# Side-chain substitutions in a nanobody against a cyanobacterial Hfq-related protein

This site asks a binder to meet a short helix, adjoining loops and exposed strands, where nonpolar side chains lie among charged and polar groups. Covering that surface displaces water, so packing must be balanced against the hydrogen-bonding needs of whatever is buried. The target is an Hfq-related domain-containing protein from Cyanophyceae. All structures are computed, as is every judgment of whether a change helps, harms or spares binding.

Target sequence: MAITDFDTSLPSIRQVQNLIKQAAALDFKLVTGDLIKGRILWQDPDCICVVDENSQQITIWKSAIAYFKSVNG

Starting nanobody: QVQLVESGGGLVQSGDSLRLSCTASGRSISDYILGWYRQAPGKRRELVADIGTADSTLYADSVKGRFTISRDNTKDTVYLQMNSLKPEDTAVYYCNAVRIGESAQYWGKGTQVTVSS

Folding the sequences together gives this model.
């Protein structure tokens, strides 16, 4: 299985790239109903890694995310 | 390798203010999510505040309006201004740094804050 770059022409990939660079605070709603609050550390084609409010790094498969949004201030 | 050193803790009275500092050595902090956590005896360590690389901040509900986190990348230092302190704020306060793009994270040894009534 080859390691491939993301298609960075996709708006969703670019959005996540910018959120990582900014270390923006986000709420993630998972398809399981769980809510994760944290900042994205990295992504690959299938996953994102989020550091949460307990400084725990959580790898989330992208397909398990229902939506995410900014923690508005 | 990053080393974190906290300072500014101490014994104060209820209603007083303290400012904690955490200075990093080894690397610039500009790529790090920086945070303050605290742990009281017999309790789990909890987030107090953190600040992202673009200065986005999060606060625990119990400290909103009283505490302010800030960073100075030119001094490789993160601060926690703690106003209107309460006995419930008594804890060891730890500095934390997590670098974006990596899994590495670092903790300071902590500084004691004690608030008497």
């Amino acid at each position: 299985m080859a390691i491939t770059d993301f298609d960075t022409s996709l708006p969703s990939i670019r959005q996540v790239q910018n959120l990582i660079k900014q270390a923006a605070a986000l709420d993630f709603k998972l398809v399981t109903g769980d809510l994760i609050k944290g900042r994205i550390l990295w992504q690959d084609p299938d996953c994102i890694c989020v550091v949460d409010e307990n400084s725990q790094q959580i790898t989330i498969w992208k397909s398990a995310i229902a939506y995410f949004k900014s923690v508005n201030g | 390798q990053v080393q974190l050193v906290e300072s500014g803790g101490g014994l104060v009275q209820s209603g007083d203010s303290l400012r904690l500092s955490c200075t990093a050595s080894g690397r610039s902090i500009s790529d790090y999510i920086l945070g303050w956590y605290r742990q009281a005896p017999g309790k789990r360590r909890e987030l107090v505040a953190d600040i992202g690389t673009a200065d986005s901040t999060l606060y625990a509900d119990s400290v909103k309006g009283r505490f302010t986190i800030s960073r100075d990348n030119t001094k490789d230092t993160v601060y926690l201004q703690m106003n209107s302190l309460k006995p419930e704020d008594t804890a060891v306060y730890y500095c934390n740094a997590v670098r974006i793009g990596e899994s590495a994270q670092y903790w300071g040894k902590g500084t004691q804050v004690t608030v008497s009534s």

Numbering is sequential along each chain and follows no antibody scheme. Substitutions are in the nanobody, and each variant is compared with the parent, the best design so far.

## The CDR2 tip and neighboring contacts

A54Y is predicted to stabilize the complex. Ala54 in CDR2 packs on target Gln22 and shares a backbone hydrogen bond with it. Tyrosine gives up that bond but packs on both Lys21 and Gln22, and wider coverage of the target helix probably explains the gain. Tyr54 is carried forward.

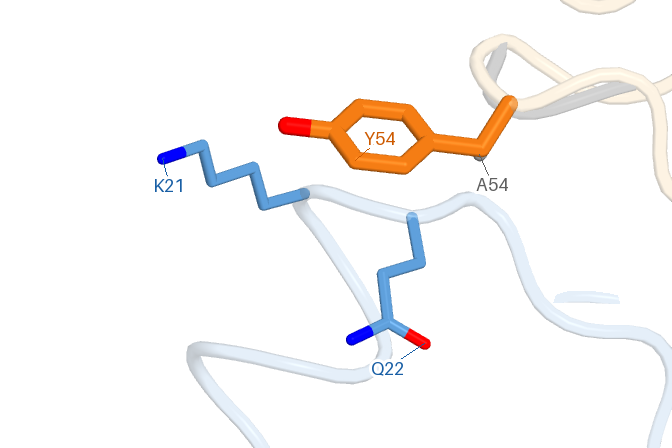
A54Y beside target Lys21 and Gln22, with the old side chain gray, the new one orange and target residues blue. Throughout, dashed lines are the polar contacts of just the one model drawn; the discussion ignores those that don't recur across predictions.

The Y54K substitution compromises predicted affinity. Lysine keeps the packing on target Gln22 but loses Lys21. A flexible cation near another lysine is plausibly a poorer partner than an aromatic ring, and Tyr54 stays.

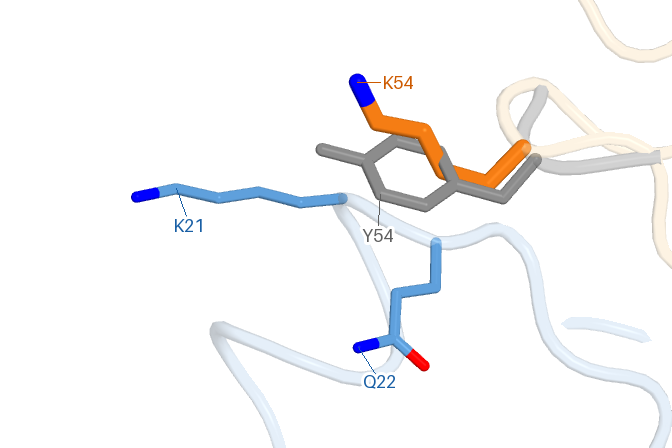
Y54K with target Lys21 and Gln22.

Once L58M+N96G+S103L is made, the modelled interaction is severely undermined. In CDR2, Met58 trades packing on target Val71 for Arg39. In CDR3, Gly96 loses the hydrogen bond to target Ser55, while Leu103 adds packing on target Gln57. Framework Tyr37 also loses its contacts with target Asn54 and Ser55. This variant alone cannot apportion the loss, and it is discarded.

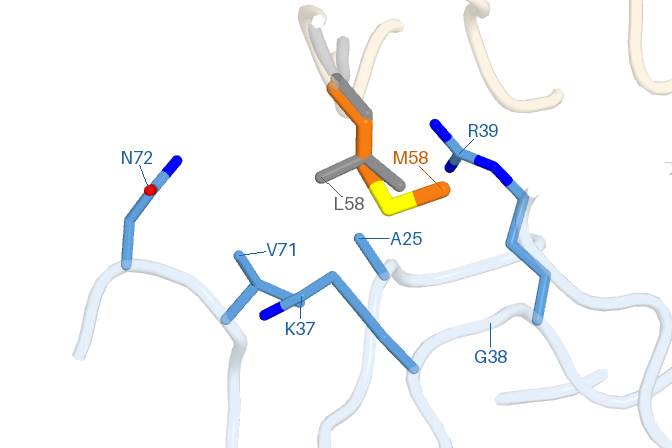
L58M with target Ala25, Lys37, Gly38, Arg39, Val71 and Asn72.

T53V strongly destabilizes the computed complex. Thr53 in CDR2 hydrogen-bonds to the backbone of target Lys21 and Gln22 and packs on Ala23. Valine, similar in shape but lacking the hydroxyl, only grazes them, and binder Tyr37 and Asn96 lose their bonds to target Ser55. The hydroxyl appears to anchor the loop, and Thr53 is retained.

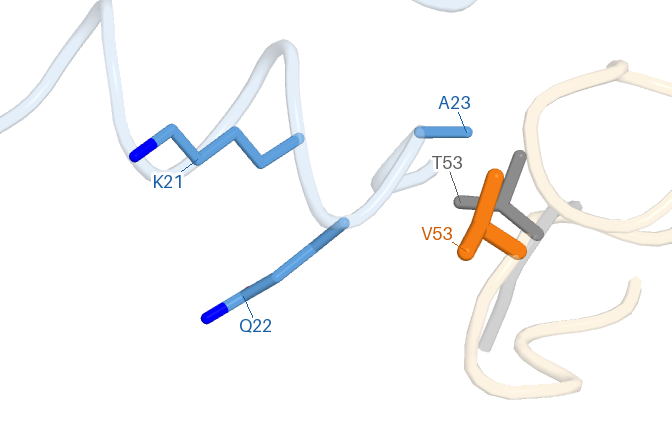
T53V with target Lys21, Gln22 and Ala23.

T53I is expected to compromise affinity severely, and it too is dropped. No reliable binding arrangement emerges. Isoleucine presumably compounds the missing hydroxyl with extra bulk against the target backbone.

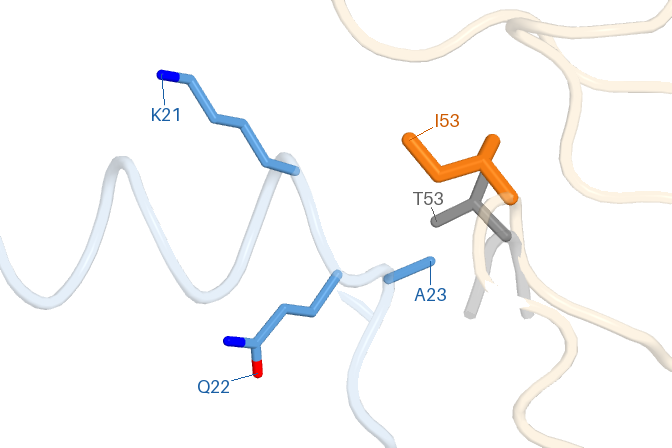
T53I with target Lys21, Gln22 and Ala23.

## CDR2 and CDR3 along the target strands

With D50L, the predicted interaction is greatly weakened. Asp50 in CDR2 forms a salt bridge with target Arg39, whereas the leucine variant cannot be placed with confidence. A hydrocarbon likely leaves the arginine's charged group without a polar partner, so the parent stands.

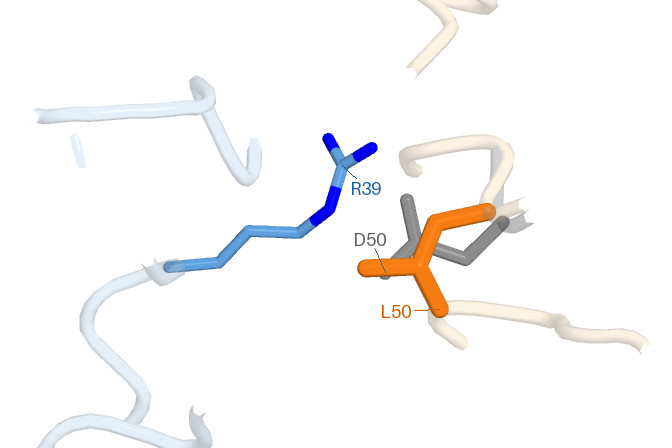
D50L, laid onto the parent's pose, with target Arg39.

E102A leaves the modelled complex about as stable as before. Glu102 in CDR3 only brushes target Leu41, and alanine is similarly marginal near Leu41, Trp42 and Gln57. The side chain seems to contribute little, and the substitution is not adopted.

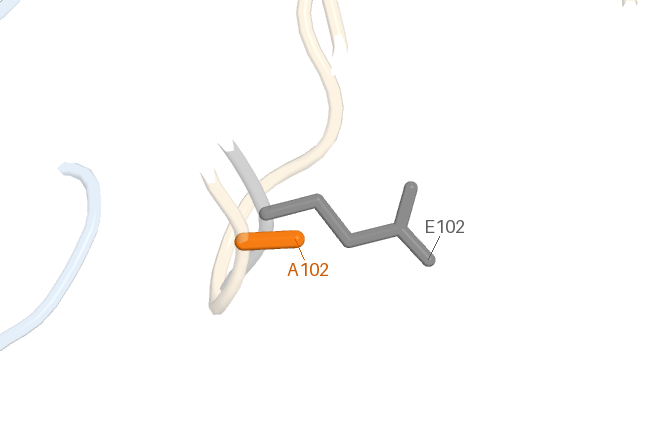
E102A, with no target residue close enough to be drawn.

The T53G substitution lowers predicted affinity and is set aside. Glycine replaces the threonine's contacts with a backbone hydrogen bond to target Gln22, while binder Ile100 shifts its packing from target Lys21 to Ala23. The loss is milder than with valine or isoleucine, perhaps because glycine lets the main chain approach and partly stand in for the hydroxyl.

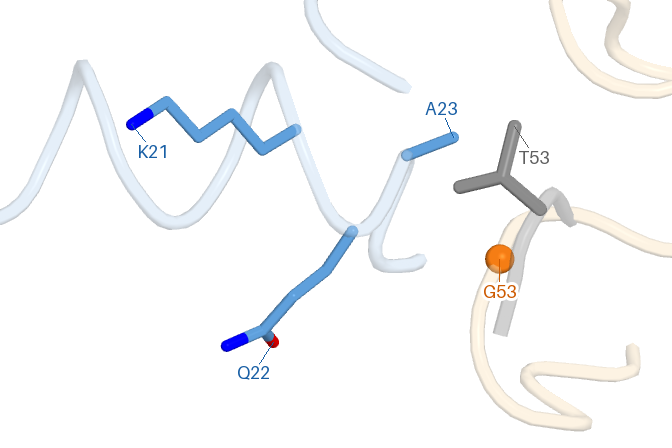
T53G with target Lys21, Gln22 and Ala23.

Once S103Y is made, the computed interaction is badly undermined. Tyrosine keeps the bond from this CDR3 backbone position to target Gln57 and adds packing on Trp42, but binder Asn96 loses its bond to target Ser55. The ring may gain its contact by displacing the loop. It is not kept.

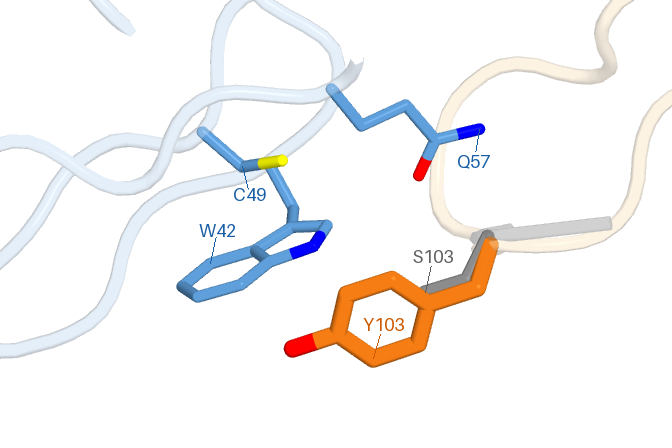
S103Y with target Trp42, Cys49 and Gln57.

G52L is predicted to destabilize the complex greatly. Gly52 in CDR2 makes only glancing contact with target Ala23 and Arg39, yet leucine here leaves the binding mode uncertain. There is probably no room for so large a side chain, and glycine remains.

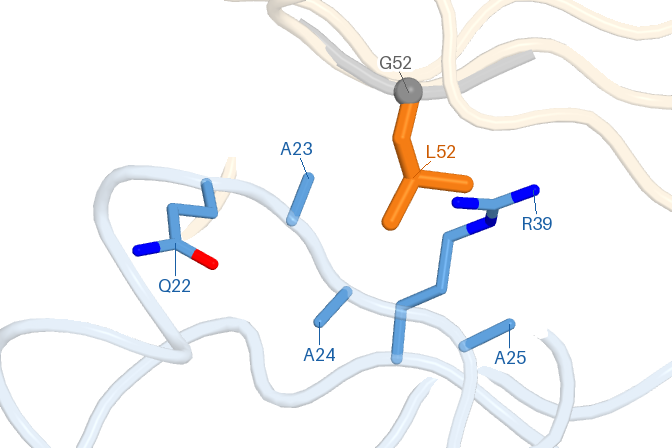
G52L, laid onto the parent's pose, with target Gln22, Ala23, Ala24, Ala25 and Arg39.

S103L sharply compromises modelled affinity and is rejected. Leucine keeps the backbone bond to target Gln57 and packs on that residue, but binder Asn96 again loses its bond to target Ser55. Bulk thus seems to be the fault it shares with tyrosine, and S103L could by itself account for the earlier triple variant's loss.

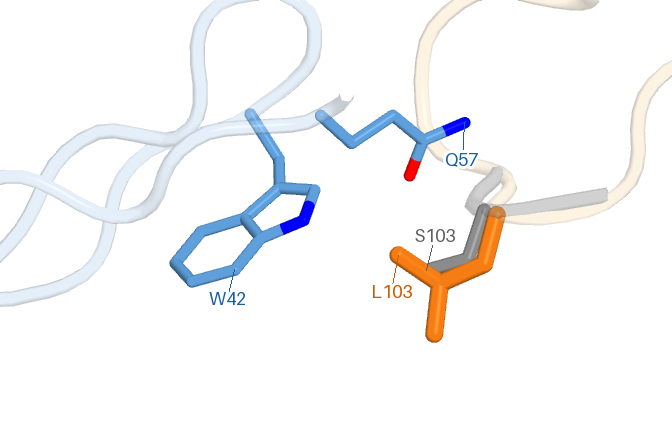
S103L with target Trp42 and Gln57.

With I51P, the interaction is expected to be far weaker. Ile51 in CDR2 scarcely meets target Arg39, so lost contacts do not explain why the variant has no dependable pose. Proline may distort the strand leading into the loop. Ile51 stays.

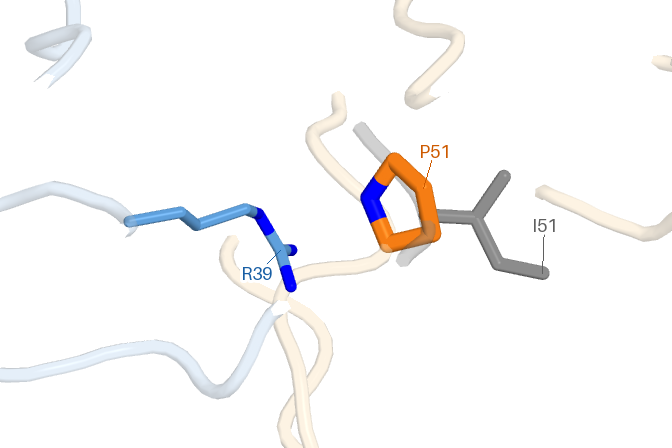
I51P, laid onto the parent's pose, with target Arg39.

## CDR3 and the nonpolar patches

I100E strongly destabilizes the predicted complex and is discarded. Ile100 in CDR3 packs on target Ile20 and Lys21, while the glutamate variant finds no well-defined placement. Burying a carboxylate against this largely nonpolar patch probably costs more than the nearby lysine can repay.

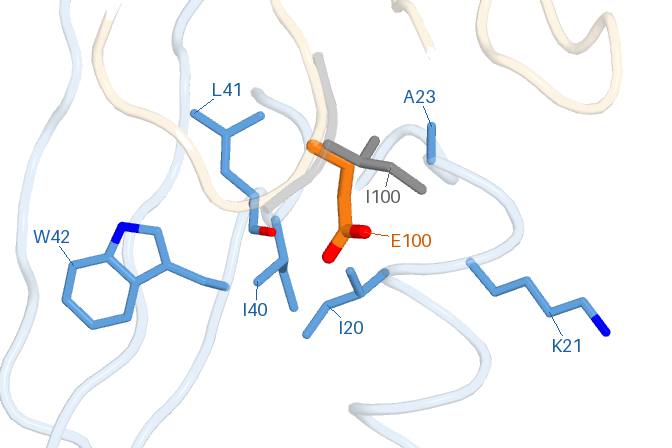
I100E, laid onto the parent's pose, with target Ile20, Lys21, Ala23, Ile40, Leu41 and Trp42.

The S103G substitution boosts predicted affinity. Like serine, glycine bonds to target Gln57 through its backbone, so the contacts alone do not explain the gain. Given the results with leucine and tyrosine, removing the side chain may let CDR3 settle more comfortably. Gly103 joins Tyr54 in the parent.

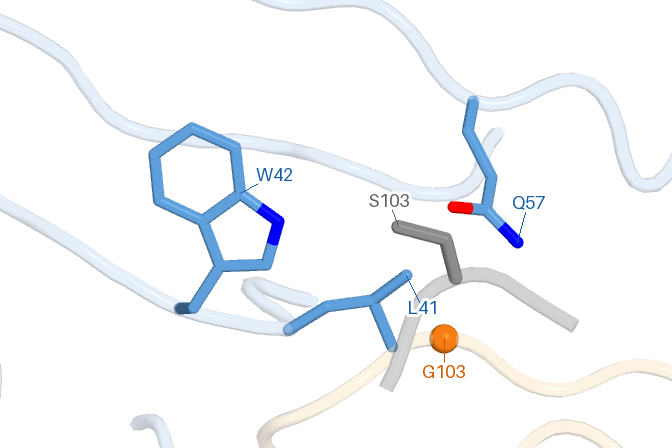
S103G with target Leu41, Trp42 and Gln57.

Once I100V is made, the modelled interaction is essentially preserved. Valine packs on target Ile20 but no longer on Lys21, and binder Asp50 loses a backbone bond to target Arg39. Nonpolar contact with Ile20 appears sufficient. Without a gain, the parent keeps Ile100.

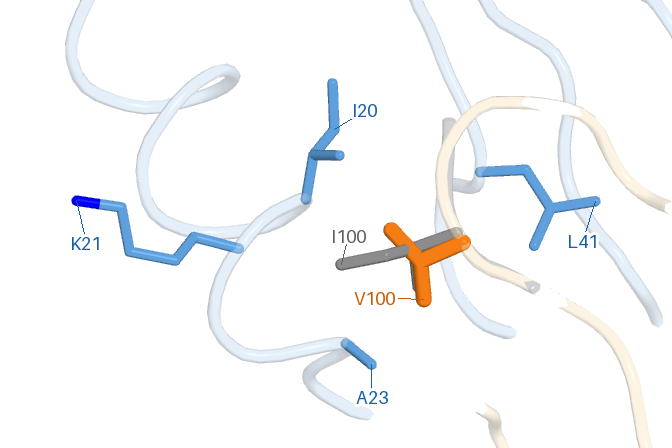
I100V with target Ile20, Lys21, Ala23 and Leu41.

L58M leaves the computed stability of the complex about unchanged and is not adopted. Methionine maintains CDR2 packing on target Ala25 and Lys37 while losing Val71. Either nonpolar side chain seems adequate, which makes this substitution an unlikely cause of the triple variant's loss.

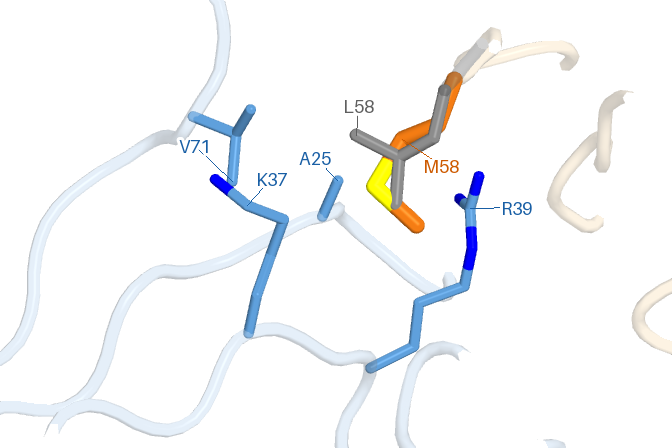
L58M with target Ala25, Lys37, Arg39 and Val71.

## CDR2 between the helix and the arginine

Y54P compromises predicted affinity. Tyr54 packs on target Gln22 in this parent, whereas proline makes no lasting contact. Binder Thr53 loses its packing on target Ala23, and binder Asp50 its backbone bond to target Arg39. New contacts, from binder Ser56 to Arg39 and binder Ile100 to Ala23, apparently fail to compensate. Proline probably both uncovers the helix and reshapes the loop, and Tyr54 stays.

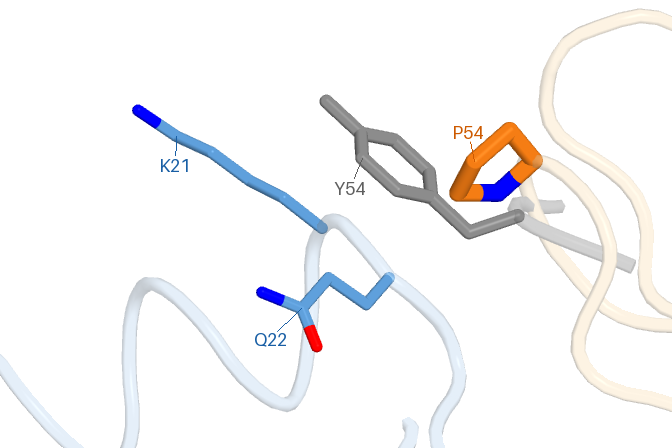
Y54P with target Lys21 and Gln22.

With D50N+S56D+I100V, the predicted interaction is strengthened. Asn50 replaces the salt bridge to target Arg39 with a hydrogen bond and keeps its backbone bond. Ser56 offers only a backbone bond to Arg39; Asp56 retains it, takes over the salt bridge, packs on target Ala24 and hydrogen-bonds to target Asn72 and the Ala25 backbone. Val100 packs on target Ile20 alone, and binder Tyr37 moves its backbone partner from target Ser55 to Glu53.

Because I100V is neutral alone, the gain probably comes from the CDR2 pair, which relocates the negative charge to a position with more partners. Neither member is tested separately. All three substitutions are kept.

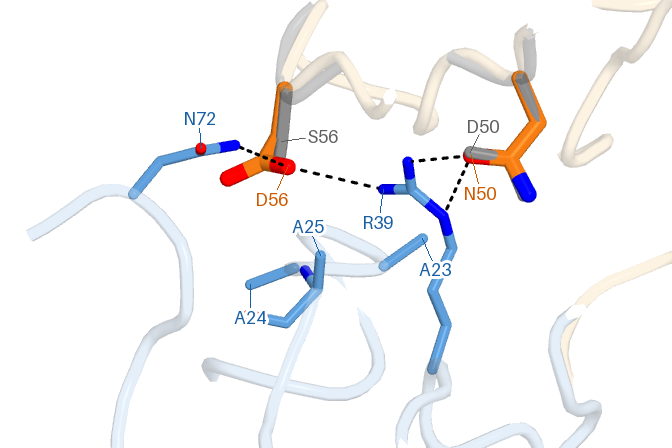
S56D and D50N with target Ala23, Ala24, Ala25, Arg39 and Asn72.

## The resulting interface

The best design carries D50N+A54Y+S56D+I100V+S103G. It is predicted to bind far better than the starting nanobody, and its interface is modelled with confidence.

Final nanobody: QVQLVESGGGLVQSGDSLRLSCTASGRSISDYILGWYRQAPGKRRELVANIGTYDDTLYADSVKGRFTISRDNTKDTVYLQMNSLKPEDTAVYYCNAVRVGEGAQYWGKGTQVTVSS

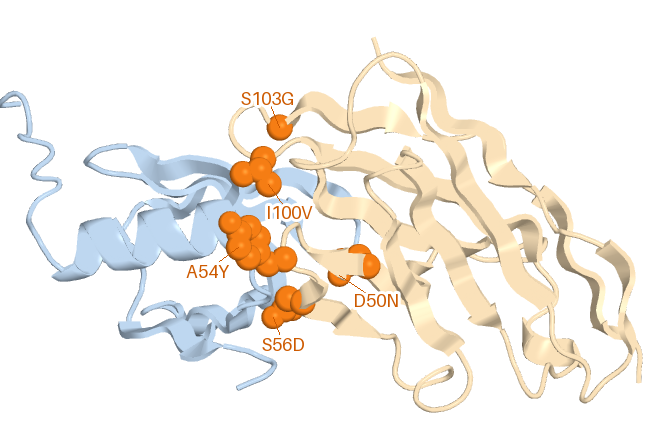
The whole final complex, with the target pale blue, the binder pale orange and side chains that differ from the start as orange spheres.

In CDR2, the predictions favor a hydroxyl at binder position 53 for the backbone of target Lys21 and Gln22, and an aromatic ring at 54 to cover those residues. Target Arg39 is best served by polar partners, with Asn50 and Asp56 the preferred pairing among those tried. Leucine or methionine suits position 58, near target Lys37.

In CDR3, they favor isoleucine or valine at 100 against target Ile20, and glycine at 103, whose backbone meets target Gln57. Position 102 tolerates alanine. Binder Ile33, Val98 and Gly101 support the contact with target Arg39 and Leu41, while binder Tyr37, Leu47, Asn96, Gln105 and Trp107 meet target Glu53 to Ser55, although none of these is varied alone.

The predictions disfavor nonpolar replacements at 50 and 53, bulk at 52 and 103, proline at 51 and 54, lysine at 54 and a carboxylate at 100. Added packing appears useful only where it leaves the surrounding hydrogen-bond network largely intact.